Fitting an antibody to a mixed basic and nonpolar surface

The target, a DNA-binding protein from Comamonadaceae, posed a problem of mixed chemistry. Its site set lysine and arginine beside aromatic and aliphatic side chains and a glycine-rich loop, so an antibody Fv had to accommodate positive charge, cover nonpolar surface and satisfy exposed backbone. All structures and binding effects described here were computed, and none was tested by experiment.

Target sequence: MSIDQNGEQAKASPSLDLETRTTIDTATAAFYFSRRPKTLNKWAVYGSGPLQPIRINGRLAWNVAEIRTILAGGSQ

Starting Fv: VH: EVQLQQSGAELVKPGASVKLSCTASGFTITDYVFHWVKQRPEKGLEWIGRIRPSNGDTKYDPKFQDKATITADTSSNTAYLQLSSLTSEDTAVYYCAGVDLDGDMYWGQGTTLTVSS VL: DIQMTQSPASLSASVGETVTITCRASGNEPINVAWYQQKQGKSPQLLVYNNNILEDGVPSRFSGSGSGTQYSLKINSLQPEDFGSYYCQHYYGLPRTFGGGTKLEIK

Backbone model:
């Protein structure tokens, strides 16, 4: 367990309503979709699912505004 | 119980067109994505394109842009691949594959197309 | 467009050997690579995705690696059931292209 002298440790992401980042990693995006990160990785692998990631600095990144749009009205 | 059944083998003449089908059973194709893949023994796998049946959105490899047309009919639960202006280079096995929202991929059994004079 | 140049096109190796199959991407940036195995008469099966993550049920003798424009699939201690064809695929951007494939023959 790595906790610095200030007791700071990376905690769970904020609720989507409080999310301020423009793009987020796969684990955080999966958390917002209530899915496993494996599922989102499979969306990328197979070109499927409601959203596709972009690549920033060699890592997959997911657009938060698009996540909000899908979750607000994408249930069908 | 999820199955993709592809149409039977085809023997066609150069210059003709053909429409291959891929029918889903055990699920409704809403929210699935369907891919078509070409395979020749010496060339391996080639991604042709995909369709999202819910809205008809398609994407193609540029190599197939003028060769292939992918469609879907949600009422018959079927995806289609139409190939035009057939040549011997189109002789291949063609696979469909469907991907559900969980990211699980289901493959059809393949359709053999032979283009011969 | 990112094209994948896979090598070798065919490979003969003995059971127990270690082999490496490579794919080179035509672009300048790191990509996401998947590796598939296809046995004759069967549909392709995913082995590795996101460059180095093994799909569930895939033996640990398989491993993926790579960065930049060059990616590899390594198979340690080849087994008879490893015979078949192998394909890399990039899946970030379009088109979602496969490499040309490698036919692995044992014996």
């Amino acid at each position: 367990m790595s906790i610095d002298q200030n007791g700071e440790q990376a905690k769970a992401s904020p609720s989507l309503d409080l999310e301020t980042r423009t793009t987020i990693d796969t684990a955080t995006a999966a958390f917002y979709f209530s899915r496993r990160p494996k599922t989102l990785n499979k969306w990328a692998v197979y070109g499927s699912g409601p959203l596709q990631p972009i690549r920033i600095n060699g890592r997959l990144a997911w657009n938060v505004a698009e996540i909000r749009t899908i979750l607000a009205g994408g249930s069908q | 119980e999820v199955q993709l059944q592809q149409s039977g083998a085809e023997l066609v003449k150069p210059g003709a067109s053909v429409k291959l089908s891929c029918t889903a059973s055990g699920f409704t194709i809403t929210d699935y994505v369907f891919h078509w893949v070409k395979q020749r023994p010496e060339k391996g796998l080639e991604w042709i394109g995909r369709i999202r049946p819910s809205n008809g959105d398609t994407k193609y490899d540029p190599k197939f842009q003028d060769k292939a047309t992918i469609t879907a009919d949600t009422s018959s639960n079927t995806a289609y691949l139409q190939l035009s202006s057939l040549t011997s280079e189109d002789t291949a096995v063609y696979y469909c594959a469907g991907v559900d929202l969980d990211g699980d991929m289901y493959w059809g059994q393949g359709t053999t197309l032979t283009v011969s004079s | 467009d990112i094209q994948m140049t896979q090598s070798p096109a065919s490979l003969s190796a003995s059971v127990g050997e270690t082999v490496t199959i490579t794919c080179r991407a035509s672009g300048n940036e790191p990509i996401n690579v998947a590796w598939y195995q296809q046995k004759q008469g069967k549909s392709p099966q995913l082995l590795v995705y996101n460059n180095n993550i093994l799909e569930d049920g895939v033996p640990s003798r398989f491993s993926g690696s790579g960065s930049g424009t060059q990616y590899s699939l390594k198979i340690n201690s080849l087994q008879p059931e490893d015979f078949g064809s192998y394909y890399c695929q990039h899946y970030y951007g379009l088109p979602r292209t496969f490499g040309g494939g490698t036919k692995l023959e044992i014996k």

Residues are numbered sequentially along each chain. The target site comprised a helical stretch from K38 to Y46, a loop from G47 to G49, and strand residues I54, R55 and L60. Each step was compared with the parent, the best design up to that point.

1. Heavy-chain G103S with light-chain Y91R gave a poorer predicted binder, with no reliable pose. The glycine had grazed target K42, W43 and Y46, while the tyrosine had packed against target A44 and V45. Arginine may have suited that nonpolar patch badly.

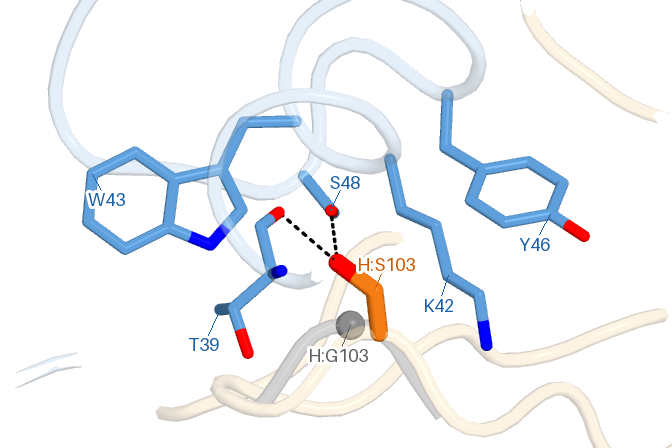
Heavy-chain G103S near target K42, W43 and Y46, with the old side chain gray, the new one orange and target residues blue. Each close-up shows one of several predicted models, with close polar atoms joined by dashes; the description keeps to bonds found in a majority of the models.

2. Light-chain N32D/Y91R made the modelled interface deteriorate sharply. Asparagine had hydrogen-bonded to target R55, and aspartate could in principle have paired with it, but no dependable pose emerged. Y91R, shared with step 1, was a plausible cause.

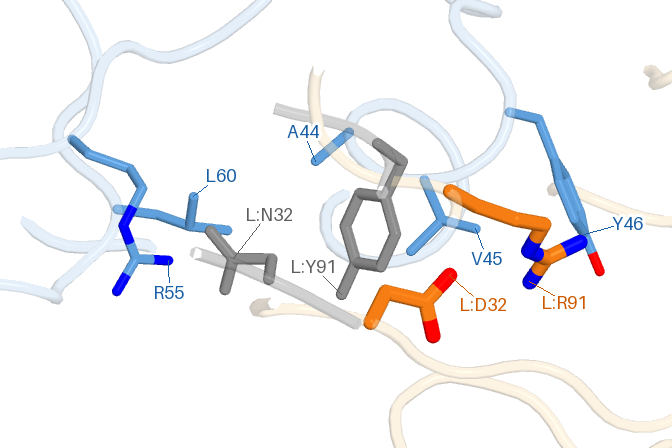
Light-chain N32D/Y91R with target A44, V45, R55 and L60.

3. Light-chain Y91L/R96K produced a much poorer predicted binder whose placement was uncertain. Both original residues had engaged target A44 and V45, the tyrosine by packing and the arginine through hydrogen bonds to their backbone. Leucine preserved nonpolar character but perhaps lacked the ring's breadth.

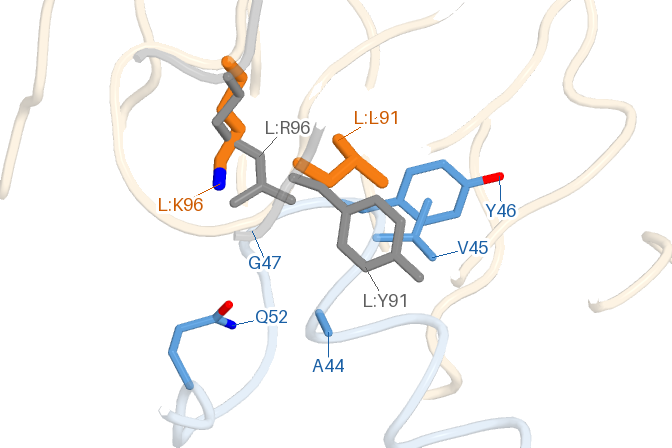
Light-chain Y91L/R96K laid onto the parent's pose, near target A44, V45 and Y46.

4. With light-chain N32L/R96K, the modelled interface improved, and this design became the parent. Leucine traded the hydrogen bond to target R55 for packing on target L60, a natural nonpolar pairing. Lysine kept the bond to the target A44 backbone but gave up arginine's contacts with target V45 and Y46. Elsewhere, heavy-chain D102 gained a backbone hydrogen bond to target T39, and light-chain L46 reached target V45. Neither mutation could be credited alone, although the tolerance of lysine here pointed to Y91L as the liability in step 3.

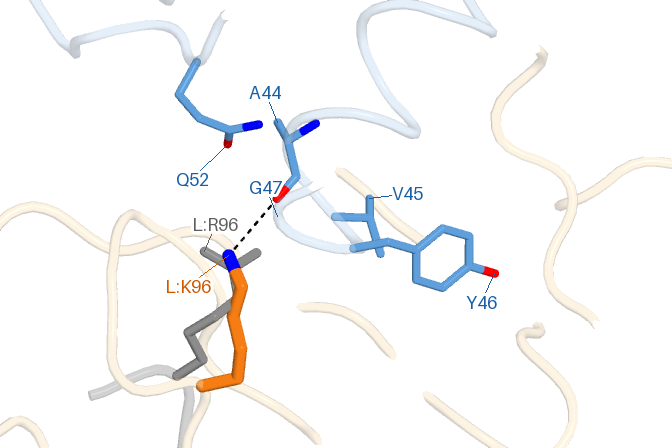
Light-chain R96K beside target A44, V45 and Y46.

5. Heavy-chain R50H/S54D with light-chain L32V was a far poorer predicted binder and could not be positioned reliably. The arginine had only brushed target G47, and the serine had no steady contact. Valine may have been too short to reach target L60, but the three effects were inseparable.

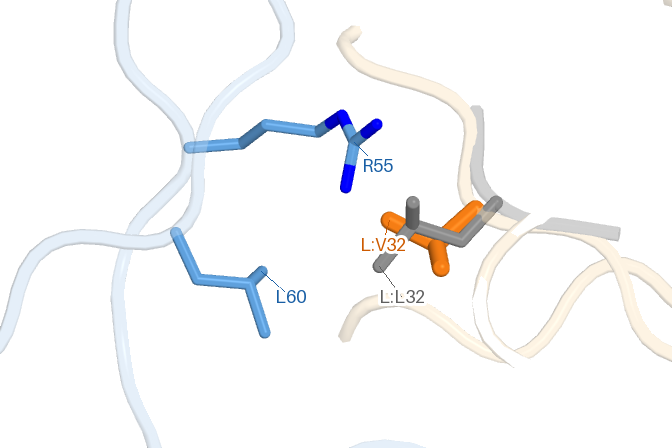
Light-chain L32V near target R55 and L60.

6. The modelled interface deteriorated severely with light-chain L32R/D56T, leaving no credible pose. The mutations removed the leucine that met target L60 and the aspartate that formed a salt bridge with target K38. Both made the binder more positive, which probably suited this basic site poorly.

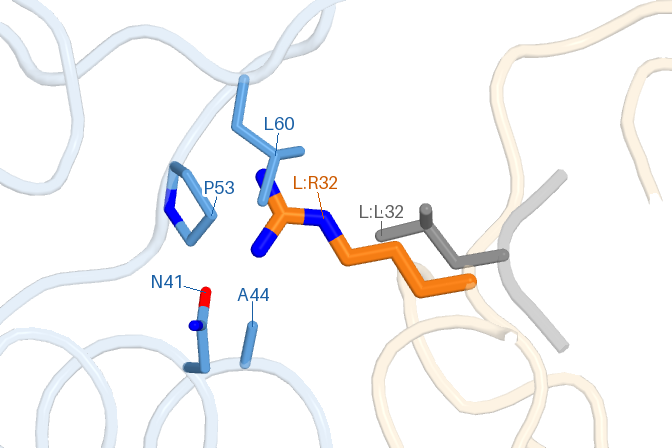
Light-chain L32R laid onto the parent's pose, among target N41, A44, P53 and L60.

7. Heavy-chain G103Q with light-chain P30S/L32N left predicted binding about unchanged, and the parent was kept. Glutamine packed on target K42 and W43 and hydrogen-bonded to K42 and S48. Serine replaced proline's packing on target R55 with a backbone hydrogen bond, while asparagine still lay against target L60. The gains may have been offset by heavy-chain L101 and D102 losing their bonds to target W43, R35 and T39.

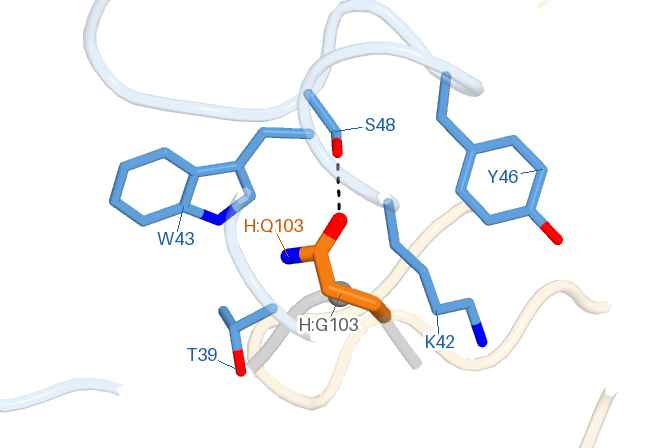
Heavy-chain G103Q with target K42, W43 and S48.

8. Heavy-chain L101E/M105E with light-chain I31W yielded a much poorer predicted binder of unresolved orientation. The leucine and isoleucine had made backbone hydrogen bonds to target W43 and R55, respectively, and the methionine had packed on target Y46. Burying glutamate against that ring could have been costly, even on a basic target.

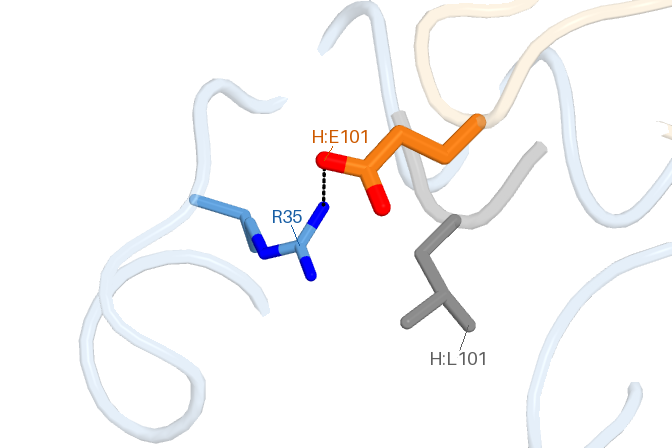
Heavy-chain L101E near target R35.

9. Under heavy-chain D102Y and light-chain P30W/E55Y, the modelled interface deteriorated greatly and no pose was secure. Aromatic rings replaced two carboxylates that had paired with target R35 and K42, as well as the proline resting on target R55. Lost charge pairing and added bulk were both possible causes.

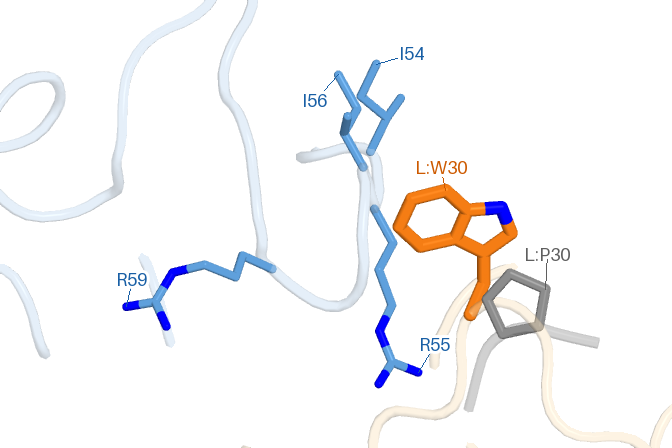
Light-chain P30W laid onto the parent's pose, near target I54, R55, I56 and R59.

10. Heavy-chain G103S with light-chain Y49R was a far poorer predicted binder, without a trustworthy pose. This framework tyrosine had covered target N41, K42 and V45, so arginine would have brought positive charge close to a lysine. The serine, also present in step 1, could not be cleared of blame.

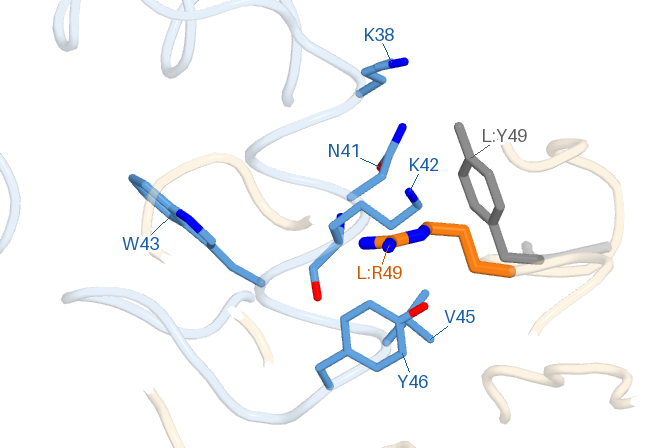
Light-chain Y49R laid onto the parent's pose, beside target K38, N41, K42 and V45.

11. Heavy-chain N55L with light-chain Y91W/Y92F caused the modelled interface to deteriorate markedly, and the binder's position became uncertain. The asparagine had no steady contact. Light-chain Y92 had packed on target I54 and R55 and hydrogen-bonded to the R55 backbone. Phenylalanine lacked its hydroxyl, while tryptophan may have crowded target A44 and V45.

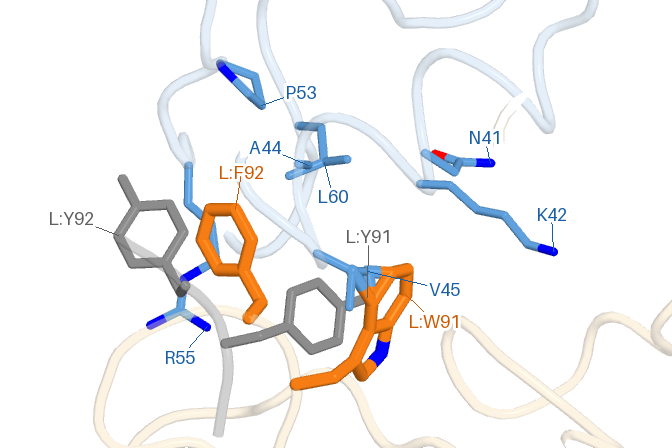
Light-chain Y91W/Y92F with target A44, V45, R55 and L60.

12. Light-chain P30S/L32N was neither a better nor a poorer predicted binder and was not retained. Serine gained a backbone hydrogen bond to target R55 as light-chain I31 lost one, and asparagine only skimmed target G58 and L60. The similar outcome in step 7 suggested that heavy-chain G103Q had added little in that background.

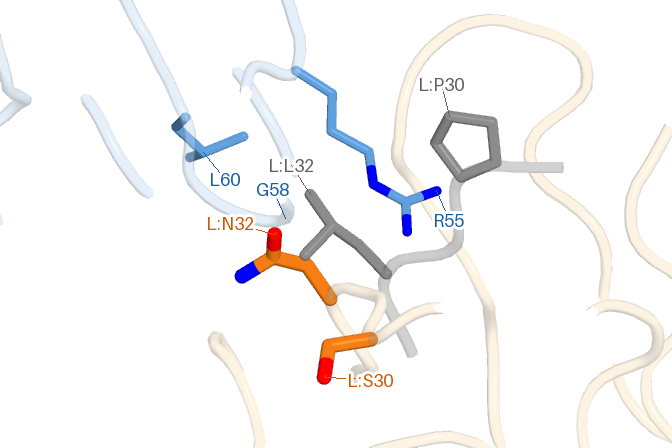
Light-chain P30S/L32N near target R55, G58 and L60.

13. With heavy-chain S54G and light-chain P30V/K96R, the modelled interface held roughly level, so the parent stood. Glycine made no steady contact, and valine packed on target R55 as proline had. Arginine bonded to the backbone of target V45 instead of A44 and packed on target Y46, suggesting that either basic side chain could serve.

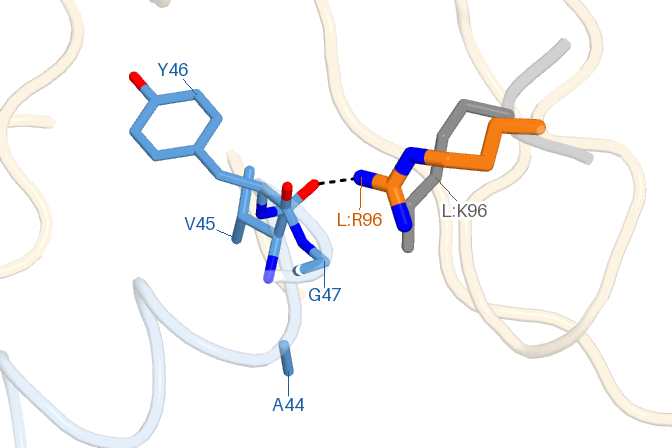
Light-chain K96R beside target A44, V45 and Y46.

14. Heavy-chain M105Y with light-chain D56N gave a much poorer predicted binder that lacked a convincing pose. Tyrosine may have been too rigid to replace the flexible methionine against target Y46. Asparagine kept aspartate's shape but not the charge that had paired with target K38.

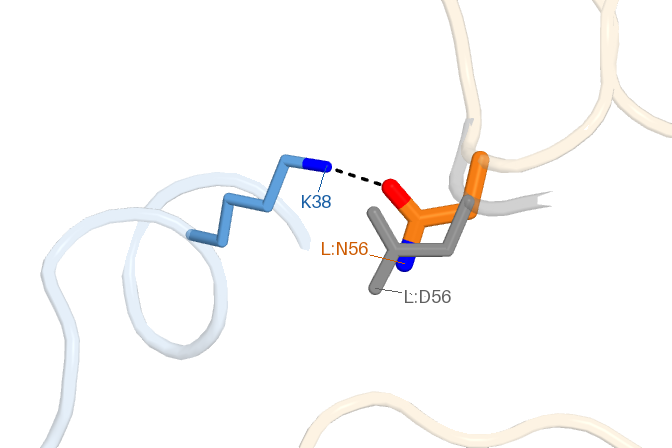
Light-chain D56N near target K38.

15. The modelled interface deteriorated steeply with heavy-chain G103L and light-chain Y91W, and no reliable placement was found. Leucine added branched bulk where glycine had grazed target K42 and Y46. Since glutamine had fitted there, suspicion fell more on the tryptophan, which had also featured in step 11.

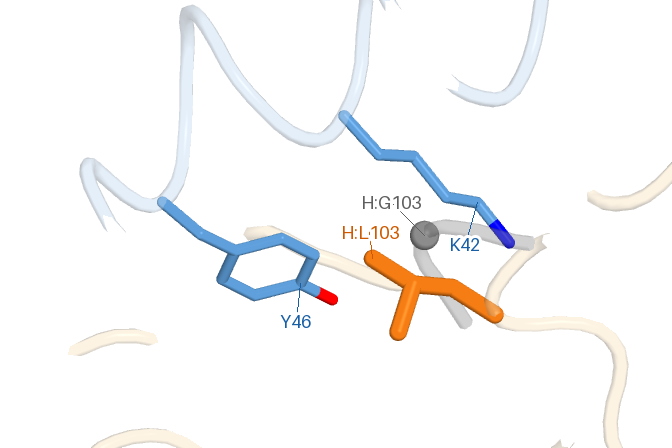
Heavy-chain G103L with target K42 and Y46.

16. Heavy-chain G103Q with light-chain P30S/N51T was a better predicted binder and became the parent. Glutamine again packed on target K42 and W43 and hydrogen-bonded to target S48, while heavy-chain L101 and D102 again lost their bonds. Serine packed on target R55, and neither residue at light-chain position 51 made steady contact. The design differed from step 7 only in keeping light-chain L32 and adding N51T, so either could have mattered; the contacts did not settle which.

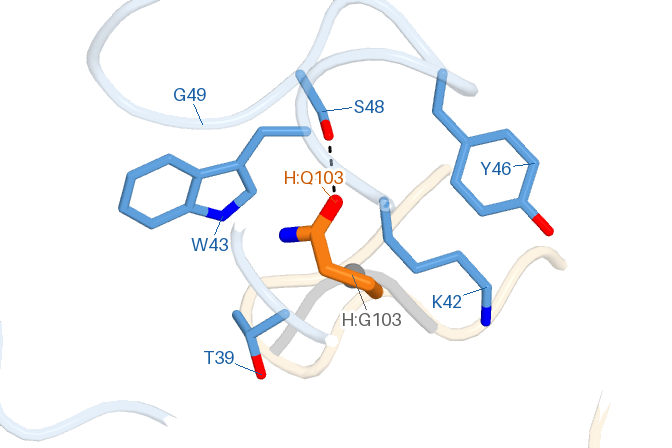
Heavy-chain G103Q among target K42, W43, Y46 and S48.

17. Heavy-chain N55H with light-chain K96F produced a far poorer predicted binder. Histidine, like asparagine, made no steady contact. Phenylalanine packed on target Y46 but could not donate lysine's hydrogen bond to the target A44 backbone, possibly leaving a covered carbonyl unsatisfied. A new salt bridge from light-chain E29 to target R55 did not compensate.

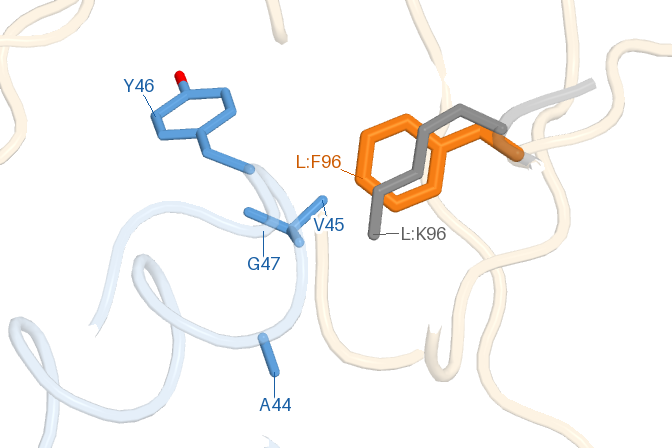
Light-chain K96F beside target A44, V45 and Y46.

18. Heavy-chain D31E/R50I improved the modelled interface and was carried forward. Position 31 made no steady contact before or after. Isoleucine packed on target G47, which arginine had only brushed, and removed a positive charge facing a basic protein. Heavy-chain H35 also gained packing on target Y46, and light-chain L32 on target R55. R50I was the likelier contributor, though it was not tested alone.

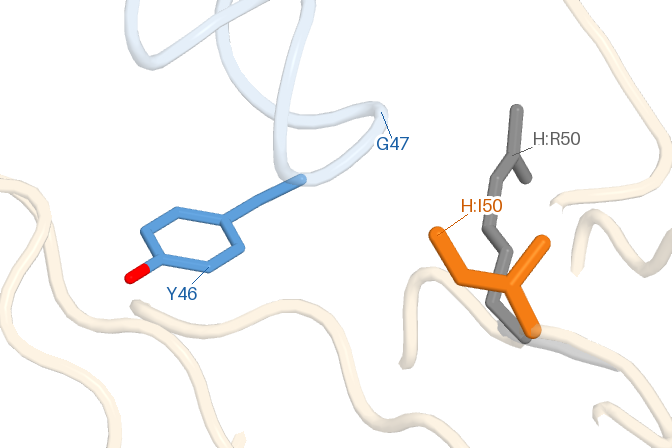
Heavy-chain R50I beside target Y46 and G47.

The design from step 18 was the best overall, combining heavy-chain D31E/R50I/G103Q with light-chain P30S/N32L/N51T/R96K. It was a far better predicted binder than the starting Fv, although confidence in its interface was only moderate.

Final Fv: VH: EVQLQQSGAELVKPGASVKLSCTASGFTITEYVFHWVKQRPEKGLEWIGIIRPSNGDTKYDPKFQDKATITADTSSNTAYLQLSSLTSEDTAVYYCAGVDLDQDMYWGQGTTLTVSS VL: DIQMTQSPASLSASVGETVTITCRASGNESILVAWYQQKQGKSPQLLVYNTNILEDGVPSRFSGSGSGTQYSLKINSLQPEDFGSYYCQHYYGLPKTFGGGTKLEIK

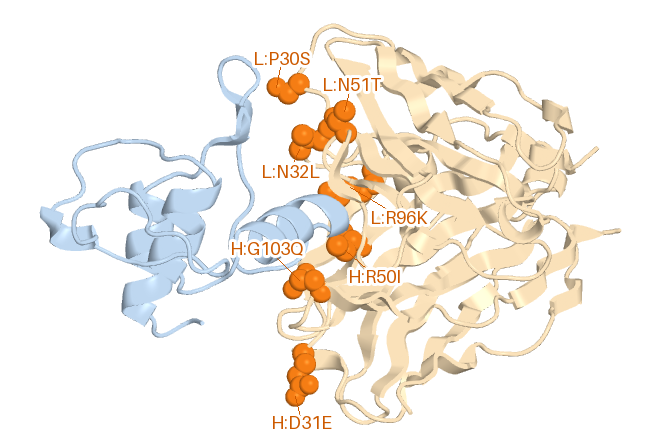
The final complex, with the target pale blue, the binder pale orange and side chains that differ from the start as orange spheres.

The predictions favored a binder matched to each part of the site, with the caveat that mutations were always tested in groups. Along the target helix, they favored tyrosines at light-chain 49 and 91 over V45 and its neighbors, acidic light-chain E55 and D56 opposite target K42 and K38, and lysine or arginine at light-chain 96 to bond with the backbone. Around target Y46 and the following loop, the preferred heavy-chain residues were nonpolar V33, I50, V99 and M105 for packing, with H35, R52 and Q103 supplying hydrogen bonds. Target I54, R55 and L60 were best covered by light-chain Y92 and L32. The changes to avoid were replacing light-chain Y91, neutralizing the two light-chain carboxylates, adding arginine against the basic helix, altering heavy-chain M105, and giving up the hydrogen-bond donor at light-chain 96 for a ring.